Client: The target is a probable inosine/xanthosine triphosphatase from Chloroflexota: MEILTVAVGTLNPVKIAATREVIHFYWPRARVEGVDVPSGVSPQPWGVEEMLRGARHRAERARALLDADLGVGMEGGVEDIPQAGGVFLSGWAAVVTRSGRVSFGSGGRVLLPPRLVERLRAGEELGPAMDVLSGQVNTKHTVGSVGILTRGFVKRGSQFAVALAYALAPLLHPEWYGEMDDG

The starting binder is a nanobody: EVQLQASGGGLVQAGGSLRLSCAASGSTSSIDLMAWYRQSPGKERELVAKSLDKGTYLADSVKGRFTISNDAAKNTVDLQMNSLKPEDTAVYYCNAINFEDTWSRASEKKVWGQGTQVTVSS

The two are predicted to dock like this:
């Protein structure tokens, strides 16, 4: 499968850069372009299904708008995993091919502090709530929540890059997955 | 259901301008994307422009000369065509797309309008 054009369903430069890094590893000549498309979900997704819906919605609309070979969507949110100690921050990527195949991947999860979770349940968004908790300003534009929580080990764009690479696995190994039909 | 009506075509001299309009009626809340295509005699239909919410796309052959805009209050999408060339002569069609969601498949339900003739004389 040859990928020459990739549409990313966001104008967020961190997500576009992460997409370009991953895509150029596999298809060095592909053009990667971000576009503003709606997510179809809340600004603060809660639960895996809402994150998957947002990511897929962005990927599908971006691909269709730019008539690209591949659409990419990325959606962050939180999910309650009480067996693992509470509410986790996670991120999901979706890819949509020209033939209409959809695939997902996630870059992992980090447990959130309970005081942060209380603010989210009260309706606050993650960025502002993290600023209050950490005493820092504009963290959503610099280190992001994963950077703060890991004391800088996990870069903001890294989880999106991993999520996308995982979402691409079925396209990279069509003979192993047996379900990939590009055309 | 959605119905599309294209208008604004006509005869124009090379270098001139025309504005096409596509008006949607019926179940317009189901429309996700609207686009313009064109078909020249003896050729296959080709994409000219797309509009989705605030996002736009223009084919390379018309960049810098055409613009696409929408008016959600009027349920219209317009194609402003400037610096027209004889090779822009075609029947112009608008279409609308509704995305049908499943977890493993993405598909598009398309509706086409009737075409409007654009003729550019040299």
């Amino acid at each position: 499968m040859e990928i020459l054009t990739v549409a990313v369903g966001t104008l967020n430069p961190v997500k576009i850069a992460a997409t370009r890094e991953v895509i150029h590893f596999y298809w060095p000549r592909a053009r990667v372009e971000g576009v503003d498309v709606p997510s179809g979900v809340s600004p603060q997704p809660w639960g895996v299904e809402e994150m998957l819906r947002g990511a897929r919605h962005r990927a599908e609309r971006a691909r269709a708008l730019l008539d690209a070979d591949l659409g990419v969507g990325m959606e962050g949110g939180v999910e309650d995993i009480p067996q693992a100690g509470g509410v986790f921050l996670s991120g999901w990527a979706a890819v949509v091919t020209r033939s209409g195949r959809v695939s997902f991947g996630s870059g992992g999860r980090v447990l959130l502090p309970p005081r942060l979770v209380e603010r989210l349940r009260a309706g606050e968004e993650l960025g502002p709530a993290m600023d209050v908790l950490s005493g820092q300003v504009n963290t959503k534009h610099t280190v992001g929540s994963v950077g703060i929580l890991t004391r800088g080990f996990v870069k903001r764009g890294s989880q999106f890059a991993v999520a996308l690479a995982y979402a691409l696995a079925p396209l990279l190994h069509p003979e192993w997955y047996g379900e990939m039909d590009d055309g | 259901e959605v119905q599309l009506q294209a208008s604004g075509g006509g005869l124009v001299q090379a270098g001139g301008s025309l504005r096409l309009s596509c008006a949607a009626s019926g179940s317009t809340s189901s429309i996700d994307l609207m686009a313009w295509y064109r078909q020249s005699p003896g050729k296959e239909r080709e994409l000219v422009a797309k509009s989705l919410d605030k996002g736009t796309y223009l084919a390379d052959s018309v960049k810098g000369r055409f613009t696409i805009s929408n008016d959600a209050a009027k349920n219209t999408v317009d194609l402003q065509m400037n610096s027209l060339k004889p090779e822009d002569t075609a029947v112009y069609y608008c279409n609308a797309i509704n995305f049908e969601d499943t977890w493993s498949r993405a598909s598009e339900k398309k509706v086409w309008g009737q075409g409007t003739q654009v003729t550019v004389s040299s």

Where does it sit?

Consultant: Along the target helix running from Glu49 to Leu66, and on neighbouring loops and a strand. Structures and binding effects here are computed predictions, not measurements. Numbering is sequential along each chain, not an antibody scheme, and residues are the binder's unless I mark them as the target's.

Client: Would you expect arginine in place of Asp101 to destabilise the complex?

Consultant: Yes, it is likely much destabilised. Asp101, in CDR3, forms a salt bridge with target Arg56. The mutant has no reliable pose, but a long, positive side chain plausibly repels that arginine.

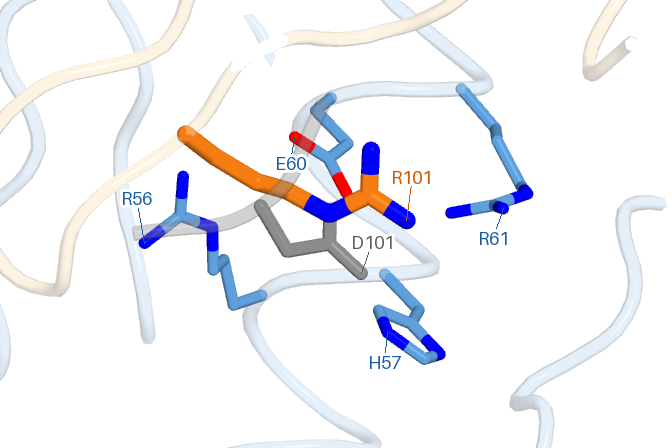
Arginine (orange) in place of Asp101 (gray), with target Arg56, His57, Glu60 and Arg61 (blue). Throughout, dashed lines are the polar contacts of just the one model drawn; the description keeps to bonds found in a majority of the models.

Client: Would tryptophan in place of Tyr57, aspartate in place of Ser104 and glutamine in place of Glu108 be a step backward?

Consultant: Yes, predicted binding worsens sharply. The originals meet target Leu65 and Leu66, Val102, and Arg63, respectively. Glutamine cannot keep the Arg63 salt bridge, though without a dependable pose the cause stays open.

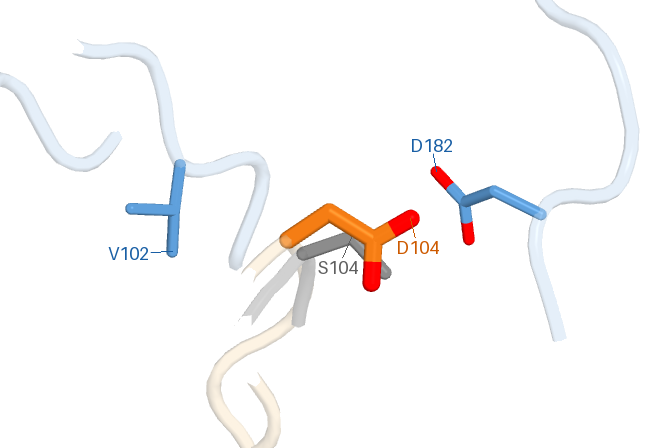
Aspartate in place of Ser104, with target Val102 and Asp182.

Client: Are isoleucine in place of both Leu52 and Trp103, and tyrosine in place of Ser104, bad news for binding?

Consultant: Yes, very bad news in the prediction. Trp103 rests against target Glu49, Leu52, Arg53 and Phe104, a patch isoleucine may be too small to cover. The mutant's placement is uncertain.

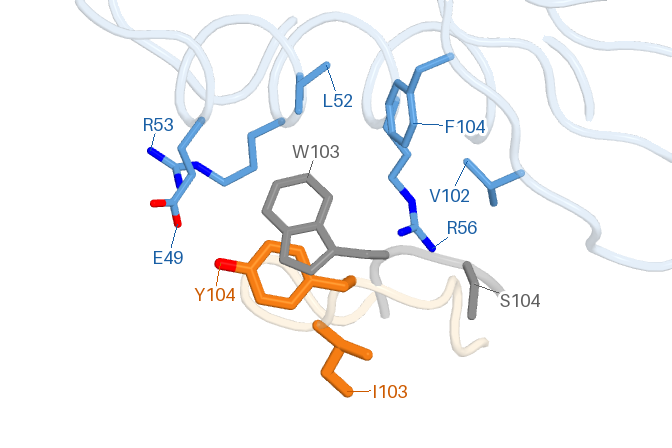
Isoleucine in place of Trp103 and tyrosine in place of Ser104, overlaid near target Arg53, Val102 and Phe104.

Client: Do isoleucine in place of Thr56, tryptophan in place of Tyr57 and proline in place of Thr102 make a better or a worse binder?

Consultant: A far worse one, as modelled. Thr102's backbone hydrogen-bonds to target Arg56. Proline might distort that stretch, but no trustworthy pose emerges to show it.

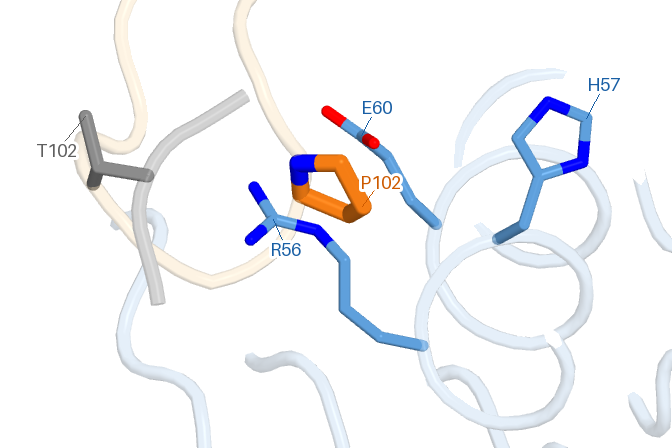
Proline in place of Thr102, overlaid near target Arg56 and Glu60.

Client: With glycine in place of Asp53, isoleucine in place of Phe99 and arginine in place of Asp101, where does the mutant stand?

Consultant: Behind the running best in predicted binding. Glycine lets go of target Pro38, and isoleucine of target Arg61 and Ala64. Arginine pairs with target Glu60 but lies near the like-charged target Arg56 and Arg61. Trp103 also loses much of its packing.

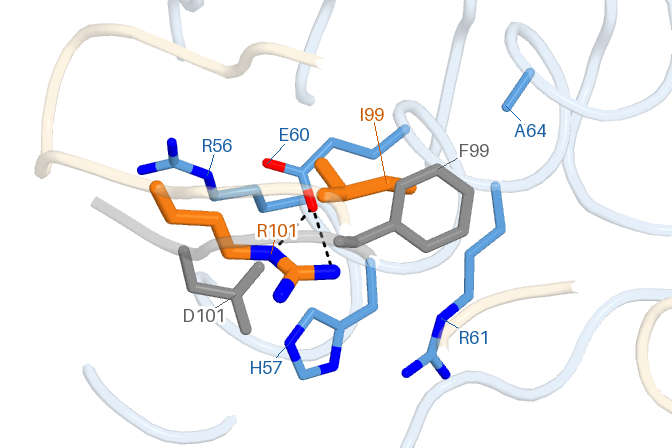
Arginine in place of Asp101 and isoleucine in place of Phe99, with target Arg56, Glu60 and Arg61.

Client: Do asparagine in place of both Asp101 and Trp103, and lysine in place of Ser107, improve complementarity?

Consultant: No, computed binding worsens. Both asparagines merely graze the target, giving up a salt bridge and the tryptophan's packing, while lysine finds no lasting partner.

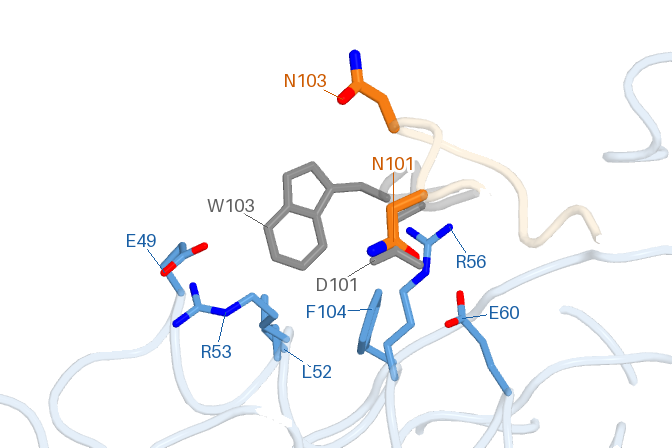
Asparagine in place of Trp103 and Asp101, with target Arg56, Glu60 and Phe104.

Client: Would glycine in place of Asp32, tyrosine in place of Thr56 and proline in place of Glu108 destabilise the complex?

Consultant: Yes, likely severely. Asp32 and Glu108 form salt bridges with target Arg61 and Arg63, respectively. Removing both acids may explain it, though the mutant's pose is unresolved.

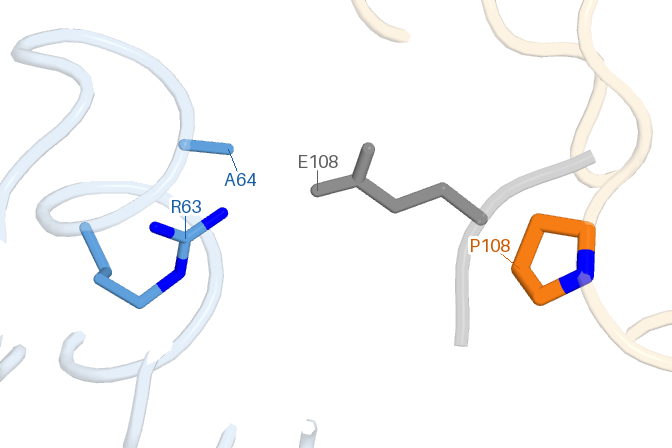
Proline in place of Glu108, overlaid near target Arg63 and Ala64.

Client: Would proline in place of both Ser51 and Phe99, and serine in place of Gly55, set the binder back?

Consultant: Yes, predicted binding falls steeply. Phe99 lies across target Glu60, Arg61 and Ala64. Losing its ring or constraining the backbone with prolines could be responsible, but there is no credible pose to inspect.

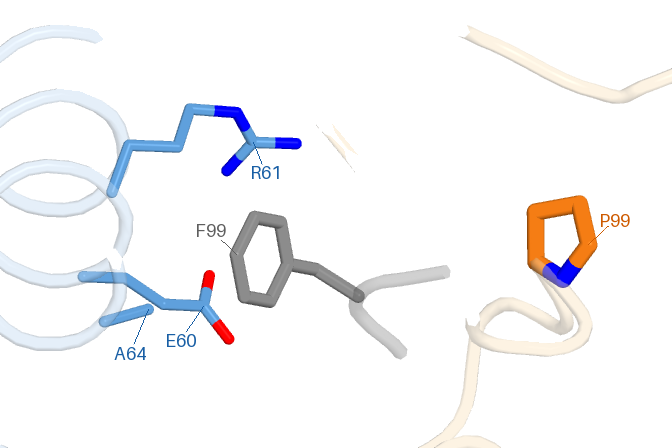
Proline in place of Phe99, overlaid near target Glu60, Arg61 and Ala64.

Client: Is it bad news to put isoleucine in place of Leu52, leucine in place of Glu100 and serine in place of Ala106?

Consultant: Yes, expected binding is far poorer. Leu52 nestles against target Val37, Pro38 and Arg61, and Ala106 against target Glu60 and Gly100. Those fits may be sensitive to shape, but the mutant cannot be placed reliably.

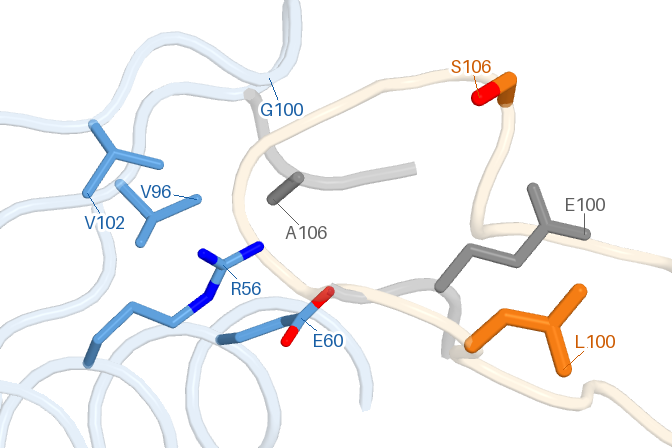
Serine in place of Ala106 and leucine in place of Glu100, overlaid near target Glu60 and Gly100.

Client: Does serine in place of Gly55, alone, make a better or a worse binder?

Consultant: A better one, by prediction. Glycine only brushes target Asp36 and Leu65, whereas serine hydrogen-bonds to that aspartate's backbone, probably anchoring CDR2. This becomes the running best, and suggests the earlier loss came from one or both accompanying prolines.

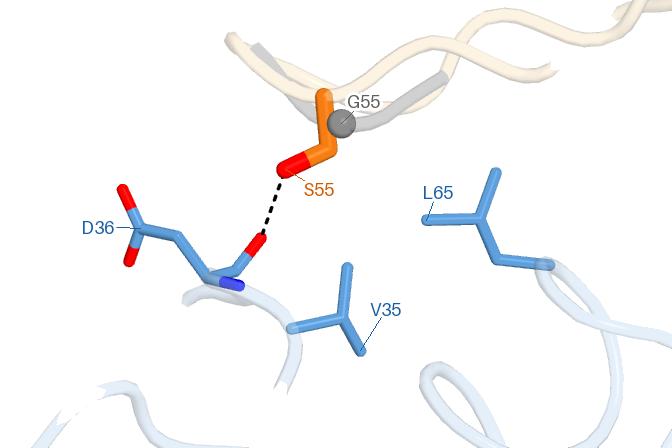
Serine in place of Gly55, with target Val35, Asp36 and Leu65.

Client: Where do tryptophan in place of Asp32, leucine in place of Lys50 and arginine in place of Ser104 leave the binder?

Consultant: Far behind the running best, as computed. The new side chains cannot reproduce Asp32's salt bridge to target Arg61 or Lys50's hydrogen bond to the target Ala64 backbone. With the pose undetermined, either loss is only a suspect.

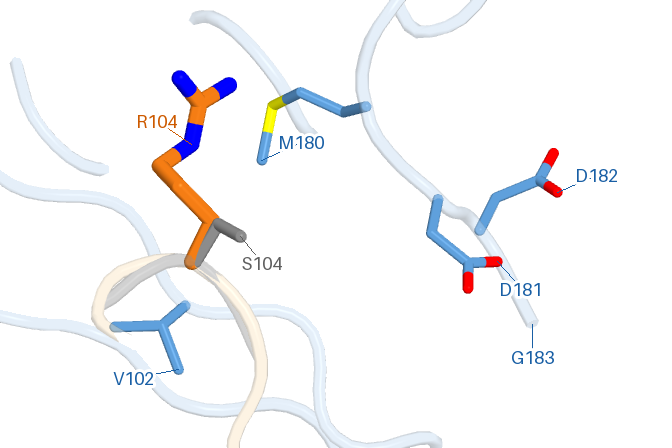
Arginine in place of Ser104, with target Val102, Met180 and Asp182.

Client: Do isoleucine in place of Leu52, tryptophan in place of Tyr57 and glutamate in place of Trp103 improve the fit?

Consultant: No, modelled binding worsens greatly. Trp57 gains packing against target Leu65 and Leu66, but isoleucine leaves target Val37 and Pro38. Trp103's packing disappears, as do the backbone hydrogen bonds of neighbouring Thr102 and Ser104.

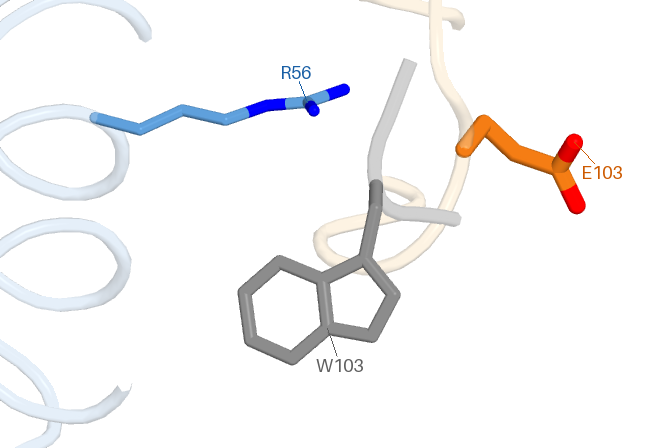
Glutamate in place of Trp103, overlaid near target Arg56.

Client: Would you expect glutamate in place of Asp101, leucine in place of Thr102 and aspartate in place of Arg105 to destabilise the complex?

Consultant: Yes, a large destabilisation is predicted. In the running best, Thr102 and Arg105 hold target Arg56 through their backbones. Those contacts don't explain the loss, and the mutant's pose is unclear.

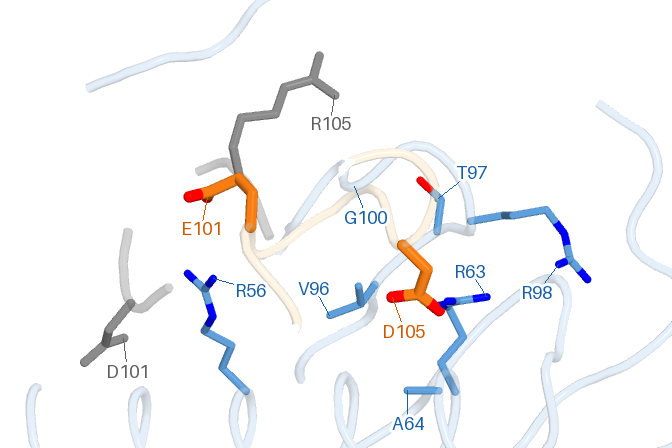
Aspartate in place of Arg105 and glutamate in place of Asp101, overlaid near target Arg56 and Arg63.

Client: Would lysine in place of Tyr57, tyrosine in place of Ser104 and glutamate in place of Lys109 be a step backward?

Consultant: No, a predicted step forward, and all three join the running best. Tyr104 keeps the backbone hydrogen bond to target Val102 and adds packing against target Met180. That may be the gain, since Lys57 only skims the target and Glu109 has no steady partner, but no mutant isolates it.

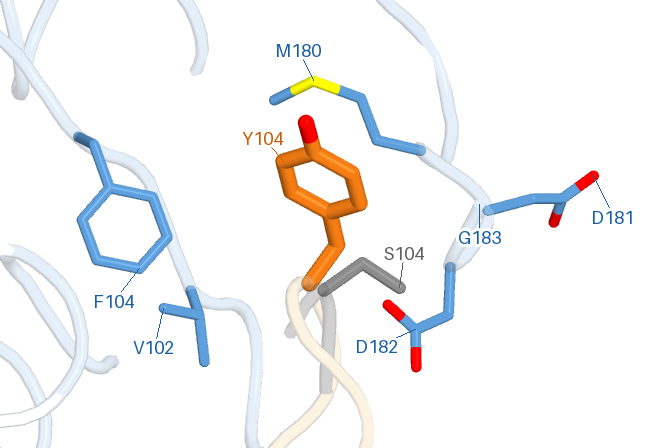
Tyrosine in place of Ser104, with target Val102, Phe104 and Met180.

Client: Are tyrosine in place of both Asp32 and Trp103, and arginine in place of Thr102, bad news?

Consultant: Yes, very bad news for predicted binding. Tyr32 touches target Arg61 without a salt bridge, Arg102 loses contact with target Asp182, and Tyr103 hardly reaches target Arg56. Here a smaller aromatic ring apparently cannot reproduce tryptophan's packing.

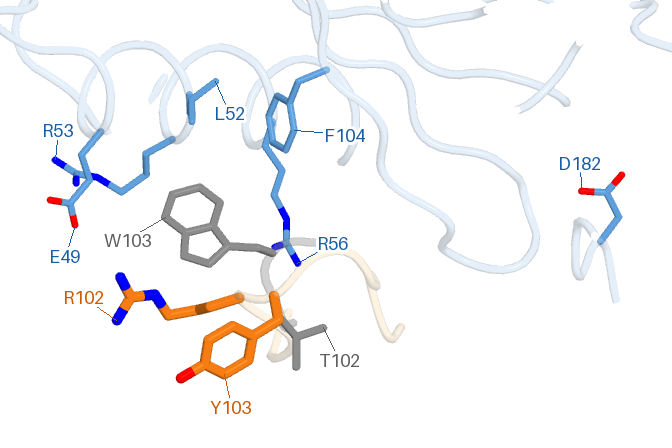
Tyrosine in place of Trp103 and arginine in place of Thr102, with target Arg56, Phe104 and Asp182.

Client: Is the binder better or worse with phenylalanine in place of Asp53, threonine in place of Ser55 and serine in place of Trp103?

Consultant: Much worse, as modelled. Phenylalanine and threonine preserve the contacts with target Pro38 and Asp36. Ser103 keeps only a backbone hydrogen bond to target Arg56, and Tyr104 slips off target Met180, so the missing tryptophan is the likeliest cause.

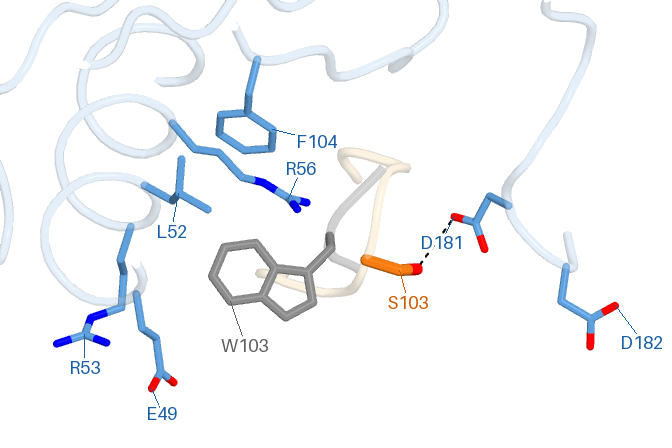
Serine in place of Trp103, with target Leu52, Arg53, Arg56 and Phe104.

Client: With valine in place of Lys57, leucine in place of Ile97 and serine in place of Asp101, where does the mutant stand?

Consultant: Ahead of the running best in predicted binding, so all three stay. Valine settles against target Leu65, while Leu97, like isoleucine, scarcely meets target Ala64. Serine gives up the salt bridge to target Arg56 but hydrogen-bonds to target Glu60, which aspartate probably repelled. Lys50 also gains a hydrogen bond to the target Leu65 backbone. The substitutions' shares cannot be separated.

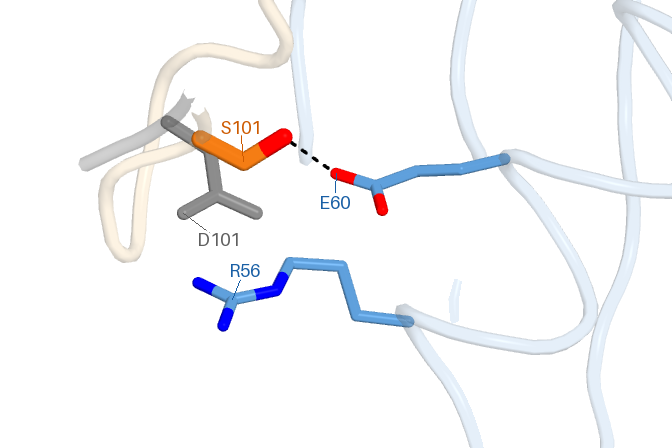
Serine in place of Asp101, with target Arg56 and Glu60.

Client: Which design is best overall?

Consultant: That one, carrying Ser55, Val57, Leu97, Ser101, Tyr104 and Glu109. Its modelled interface is confident, and it is predicted to bind far better than the start: EVQLQASGGGLVQAGGSLRLSCAASGSTSSIDLMAWYRQSPGKERELVAKSLDKSTVLADSVKGRFTISNDAAKNTVDLQMNSLKPEDTAVYYCNALNFESTWYRASEEKVWGQGTQVTVSS

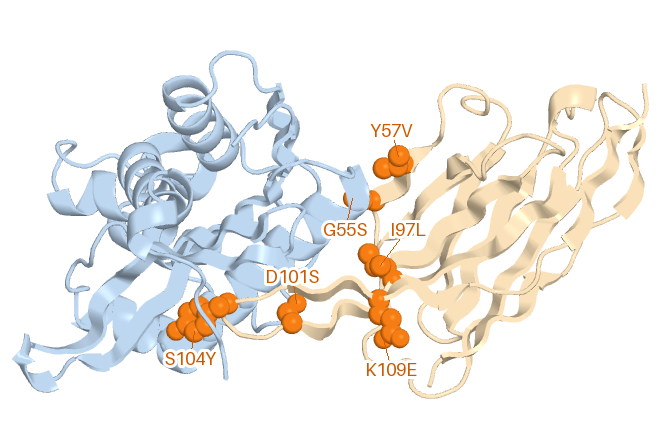
The whole final complex, target pale blue and binder pale orange, with changed side chains as orange spheres.

Client: What does this target want from a binder?

Consultant: The predictions favour broad aromatic packing from CDR3: Trp103 against the target helix and target Phe104, Phe99 further along that helix, and Tyr104 against target Met180. They favour keeping the acids Asp32 and Glu108 opposite target Arg61 and Arg63, and CDR3's backbone pairing with target Gly100 and Val102. Around target Leu65, they favour hydrophobic Leu33, Leu52 and Val57, with Lys50 bonding to the backbone. Small hydrogen-bonding side chains suit positions 55 and 101.

They disfavour arginine at 101. Replacing Trp103, removing either of those acids and introducing prolines at the interface also look best avoided, though that evidence comes from mutants with several substitutions.